Sequential edits to a minibinder against a transcriptional antiterminator

The target is a transcriptional antiterminator from Bacilli, or possibly one domain of it.

Target sequence: MKLKKVYNNNVVLAENSRNLEHIIIGRGIAFNKKIGDLIEDTKIEKLFVLQSAQTMNSFLKLMDEIPINHLELTNKLIEAAEKKLSVKFDDSVYIGLADHINYALERNKNKTDVKNALLWEIKQFYKKEFEAALESLKIIHYYENVMLSEDEAAFITLHFVNAQQNGIEMQQTILSTEIIHEIITIIRYQFKMELNEDSLNYARFVSHLKFFLRRVFANEHTTSNNLSLFKDIVLKFPEIFACVAKIVTHLEKRLKIKVHEEEKFYLILHINRIIN

Starting binder sequence: MIKELIEEQPPMPMKFKDGSFIIMRLTFIASIDEDKITVKIEGEDQSAELEVPSSTPLEEVEERLRELLESKGFDPMIILYNVKLFRNFYEEVS

All structures and outcomes are computed rather than measured, with each effect drawn from a comparison of predicted interfaces.

The first mutant changes binder methionine 14 to phenylalanine and phenylalanine 21 to tyrosine, in the second and third strands. The pair is predicted to be tolerated, without gain. Position 14 loses a marginal contact with target Asn162, and the ring at 21 moves from target Ser92 to Ile95. Neither edit is kept.

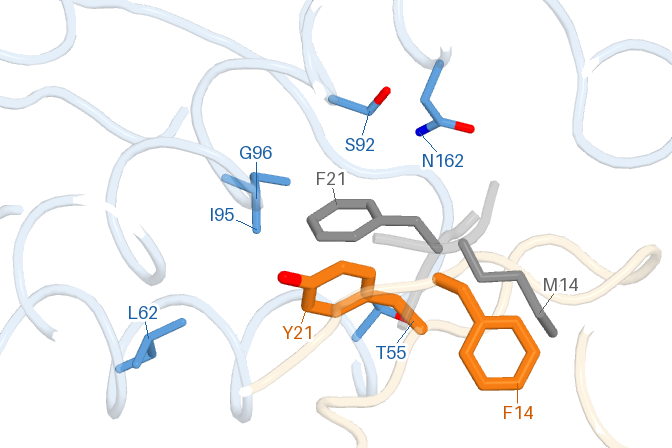
Methionine 14 to phenylalanine and phenylalanine 21 to tyrosine, with old side chains gray, new ones orange and target residues, including Ser92, Ile95 and Asn162, blue. Each close-up shows one of several predicted models, with close polar atoms joined by dashes; the text follows the consensus of the predictions, so the two can differ.

Changing proline 76 to valine, in the binder's second helix, comes out ahead in the prediction. Pro76 lies against target Ile168 and Gln171, with a backbone hydrogen bond to the latter. Val76 instead meets target Leu175, while binder Lys15 gains a hydrogen bond to the backbone of target Asn162. The new hydrophobic pairing and bond may outweigh the losses, which include a backbone bond from binder Glu8 to target Tyr103. This becomes the best design so far.

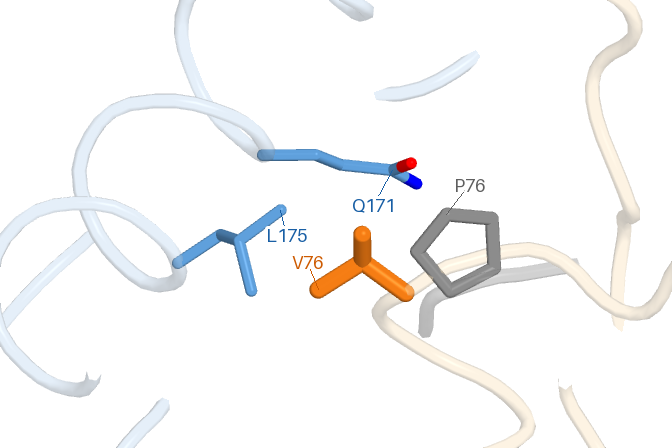
Proline 76 to valine near target Gln171 and Leu175, with the old binder laid onto the new pose.

Editing binder aspartate 75 to asparagine and methionine 77 to phenylalanine, where a loop enters that helix, leaves predicted affinity about level. Position 75 still only grazes target Gln171. Phe77 additionally reaches target Tyr126, Leu158 and Val161, but binder Met12 leaves target Phe155, perhaps offsetting this. Both edits are dropped.

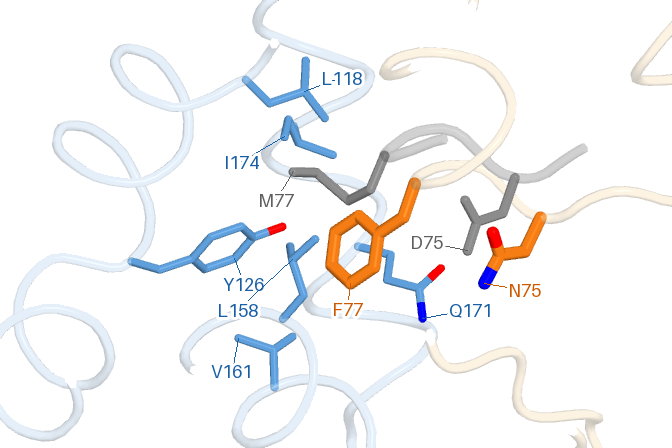
Aspartate 75 to asparagine and methionine 77 to phenylalanine, with target Tyr126, Leu158, Val161 and Gln171.

With phenylalanine 16 to tryptophan, in the binder's second strand, predicted affinity falls sharply. Phe16 only brushes target Ile168, and the mutant cannot be placed reliably on the target, so contacts do not explain the loss. Phe16 stays.

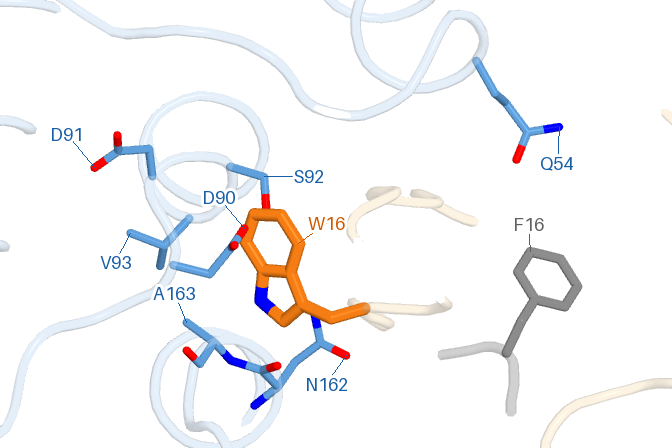
Phenylalanine 16 to tryptophan, laid onto the earlier pose near target Gln54, Ser92 and Asn162.

Changing lysine 84 to phenylalanine, in the binder's second helix, is predicted to be severely damaging. Lys84 rests against target Ala117 and Leu118 and forms a salt bridge with Glu121. The ring keeps the nonpolar contacts and adds target Asn116 and Phe155, but cannot pair with the charge. The binder shifts, and its Pro10 and Pro11 lose contacts, suggesting that the bridge helps set the pose. Lys84 is retained.

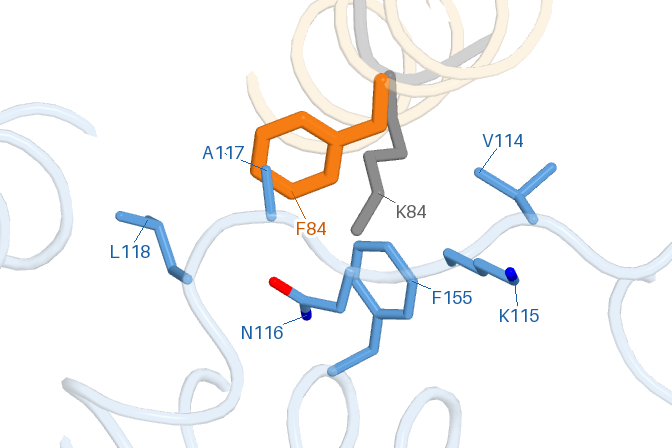
Lysine 84 to phenylalanine near target Asn116, Ala117, Leu118 and Phe155, with the old binder laid onto the new pose.

The next mutant combines binder phenylalanine 21 to threonine with asparagine 82 to glutamine, and predicted affinity rises. Thr21 still touches target Ser92 and turns simple contact with target Asn162 into a hydrogen bond, which plausibly suits this polar patch. Position 82, in the second helix, has no lasting target contact in either form, but binder Tyr81 gains a bond to the backbone of target Ala117. The effects cannot be separated, and both edits enter the best design so far.

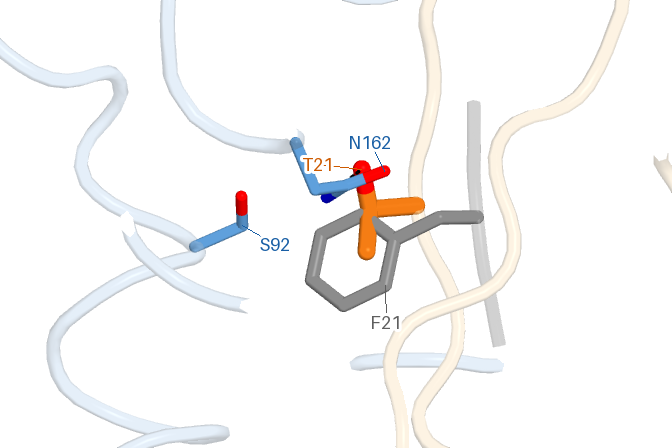
Phenylalanine 21 to threonine, with target Ser92 and Asn162.

Aspartate 75 to isoleucine, in the binder loop before the second helix, comes out behind in the prediction. In the best design so far, Asp75 hydrogen bonds to target Gln171. A hydrocarbon side chain cannot do so, which probably contributes to the loss, and Asp75 stays.

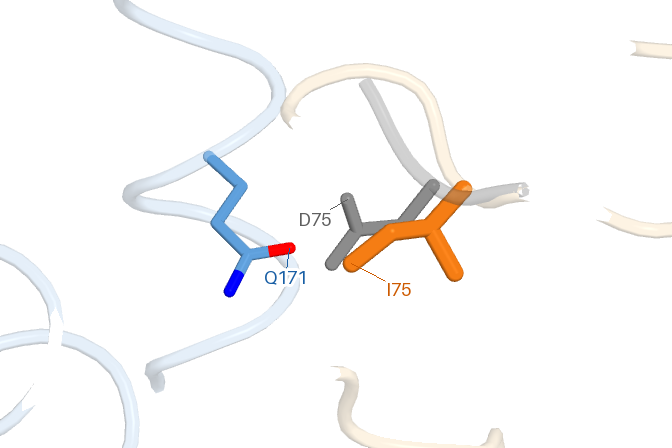
Aspartate 75 to isoleucine, with target Gln171.

Further along the binder's second helix, asparagine 88 to glutamine makes little predicted difference. The longer amide turns a glancing contact with target Ala117 into closer packing and a hydrogen bond to its backbone. The cost of ordering a flexible side chain may cancel the benefit. The edit is not adopted.

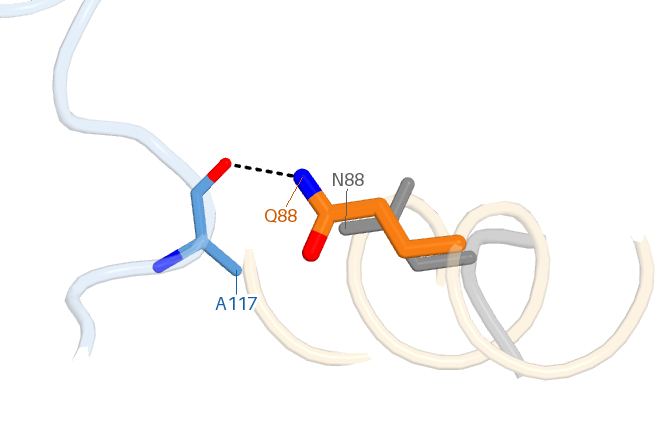
Asparagine 88 to glutamine, with target Ala117.

Changing proline 11 to isoleucine, in the loop before the binder's second strand, is predicted to be damaging. Pro11 nestles against target Asp99, His100 and Tyr103, and its backbone bonds to His159. Ile11 reaches target Gly96 but loses that bond and Tyr103, while binder Pro10 leaves target His100 and Tyr103 for Arg107. Proline's rigidity probably shapes this loop, and Pro11 is kept.

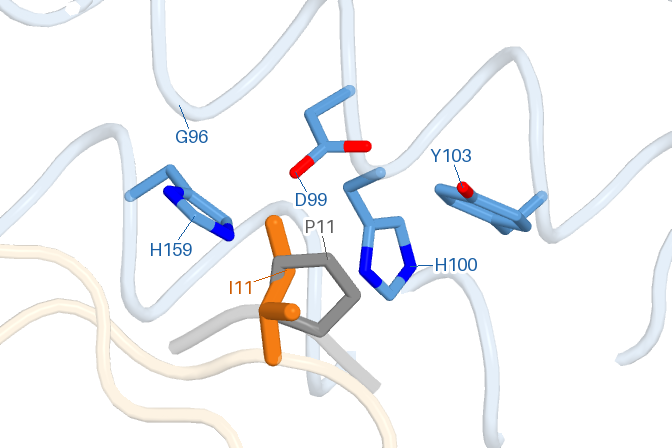
Proline 11 to isoleucine, with target Gly96, Asp99, His100, Tyr103 and His159.

Binder methionine 77 to leucine comes out level in the prediction and is set aside. Leu77 keeps target Gln171 but no longer reaches Tyr126 or Leu158. A new backbone hydrogen bond from binder Val76 to target Gln171 may compensate.

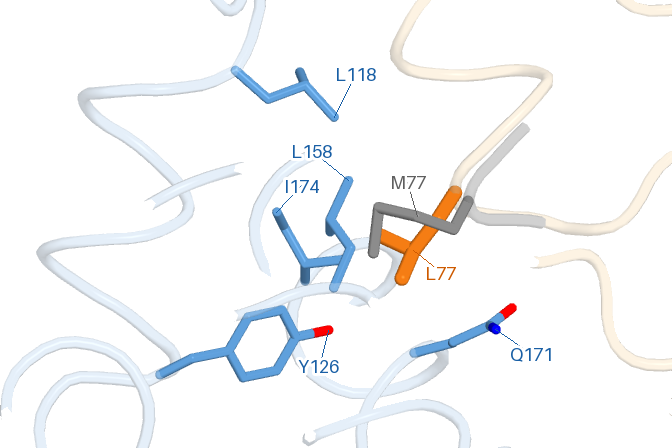
Methionine 77 to leucine, with target Tyr126, Leu158 and Gln171.

In the binder's third strand, isoleucine 23 to valine is predicted to be tolerated. Ile23 sits against target Gly96, whereas the shorter valine only skims Gly96 and Asp99, so a close fit here seems dispensable. Without a gain, Ile23 remains.

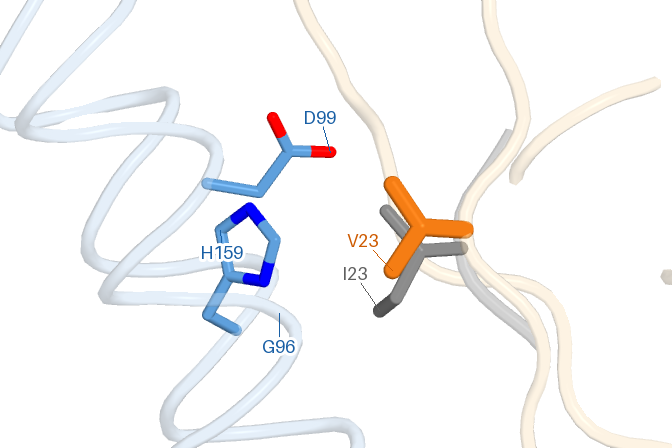
Isoleucine 23 to valine, with target Gly96, Asp99 and His159.

On the same strand, arginine 25 to methionine leaves predicted affinity essentially unchanged. A salt bridge with target Asp99 gives way to nonpolar contact with target Tyr103, apparently an even trade. The edit is not carried forward.

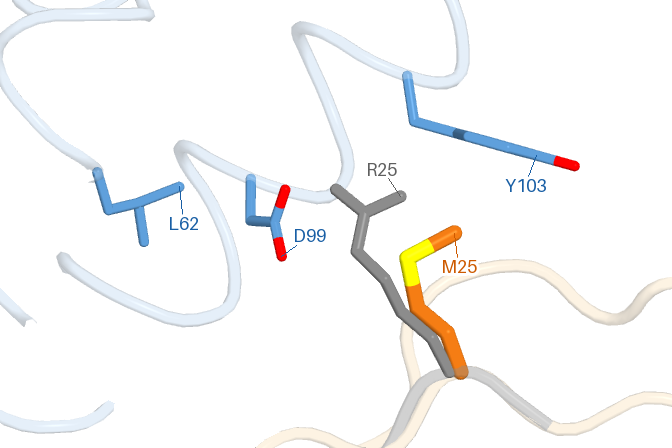
Arginine 25 to methionine, with target Leu62, Asp99 and Tyr103.

Combining binder isoleucine 2 to lysine with methionine 77 to phenylalanine is predicted to be neutral. Position 2, in a loop, has no persistent target contact before or after. Phe77 adds target Val161, while binder Leu85 loses target Ala117. Extra contact at 77 again brings no evident benefit, and neither edit is kept.

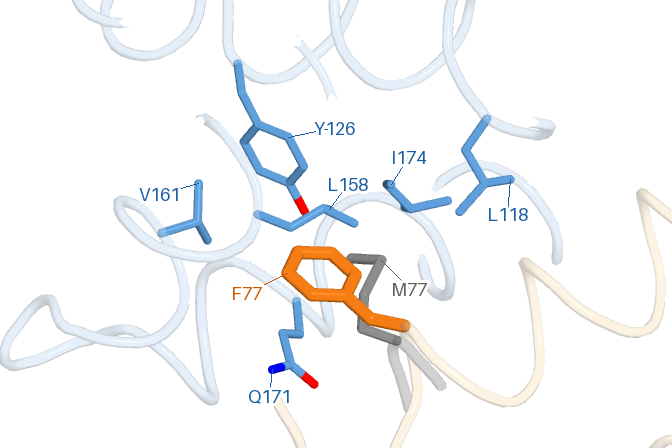
Methionine 77 to phenylalanine, with target Tyr126, Leu158, Val161 and Gln171.

A mutant with binder proline 10 to tryptophan and lysine 84 to tyrosine comes out far behind in the prediction and is discarded. Pro10 ordinarily fits among target His100, Tyr103, Val114 and Phe155, and Lys84 pairs with target Glu121. Crowding in the loop or loss of the charge could be responsible, but the mutant's placement is too uncertain to tell.

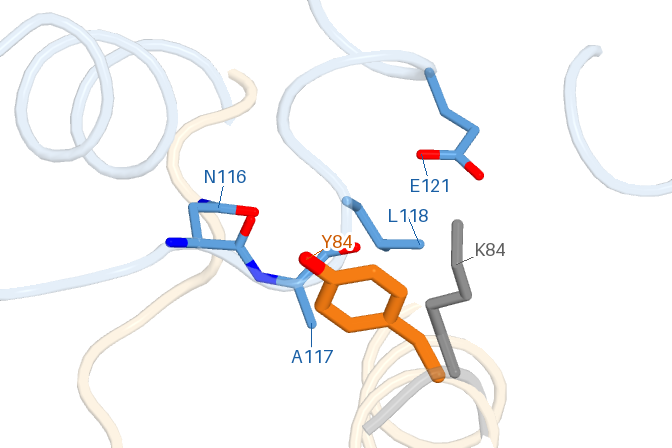
Lysine 84 to tyrosine, laid onto the earlier pose near target Ala117, Leu118 and Glu121.

When binder methionine 14 to phenylalanine accompanies tyrosine 81 to methionine, predicted affinity falls steeply. Tyr81, in the second helix, hydrogen bonds to the backbone of target Lys115 and Ala117 and contacts Asn116, Ala117, Leu118 and Phe155. Met81 keeps only the packing with Ala117 and Leu118, and binder Asp75 loses its bond to target Gln171. Position 14 hardly engages the target, so losing the tyrosine is the likelier cause, although no mutant isolates it. Both edits are dropped.

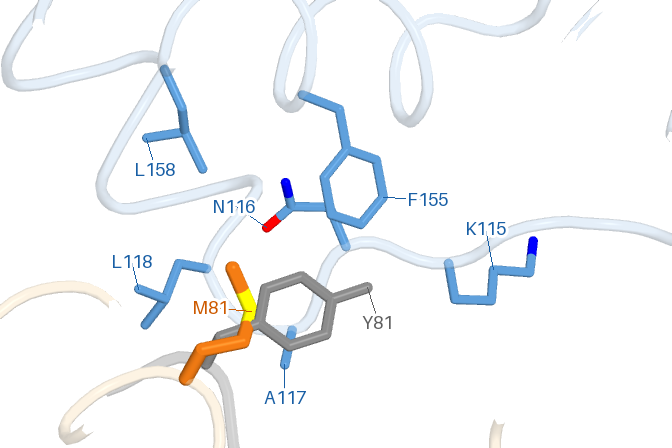
Tyrosine 81 to methionine, with target Lys115, Ala117, Leu118 and Phe155.

Changing binder threonine 21 to tyrosine together with valine 76 to glutamate is predicted to be strongly damaging. Tyr21 touches target Ser92 and Asn162 without the hydrogen bond. Glu76 loses target Gln171 and sets a charge against nonpolar Leu175, while binder Leu80 leaves target Ile174. Either edit may contribute, and neither is retained.

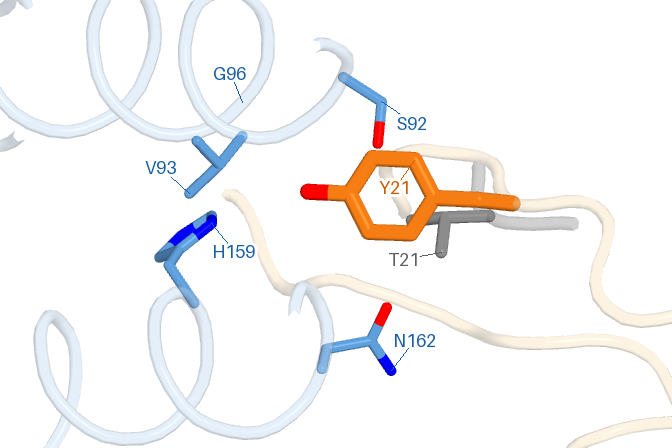
Threonine 21 to tyrosine, with target Ser92, His159 and Asn162.

The overall best design carries proline 76 to valine, phenylalanine 21 to threonine and asparagine 82 to glutamine. It comes out far ahead of the start in the prediction, with a confidently modelled interface.

Final binder sequence: MIKELIEEQPPMPMKFKDGSTIIMRLTFIASIDEDKITVKIEGEDQSAELEVPSSTPLEEVEERLRELLESKGFDVMIILYQVKLFRNFYEEVS

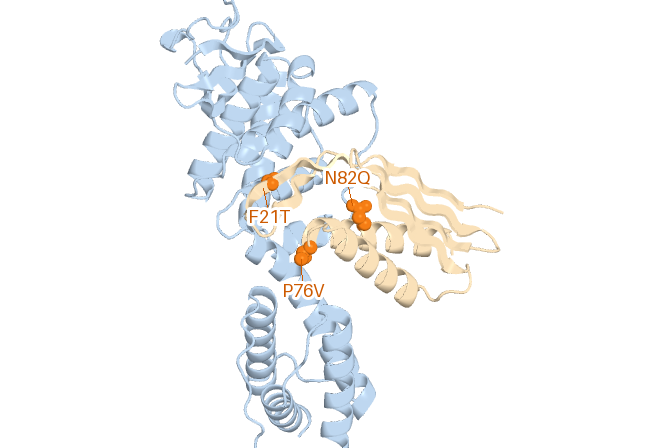
The final complex, with the target pale blue, the binder pale orange and side chains that differ from the start as orange spheres.

Against this target, the predictions favor a binder anchored by a proline loop and a helix. In the loop, compact, rigid Pro10 and Pro11 fit around target His100 and Tyr103. On the helix, the preferred residues are a small hydrophobic one at 76 against target Leu175, a tyrosine at 81 bonding to the target backbone at Lys115 and Ala117, and a positive charge at 84 facing target Glu121. Short hydrogen-bonding side chains appear to suit binder positions 21 and 75, opposite target Asn162 and Gln171.

Binder positions 23, 25, 77 and 88 accept the alternatives tried, and added contact alone does not ensure higher predicted affinity. The predictions disfavor tryptophan at 16, isoleucine at 11 or 75, and an aromatic ring at 84. On the weaker evidence of paired edits, they also argue against bulk at 10, a negative charge at 76, exchanging Thr21 for tyrosine, and removing Tyr81.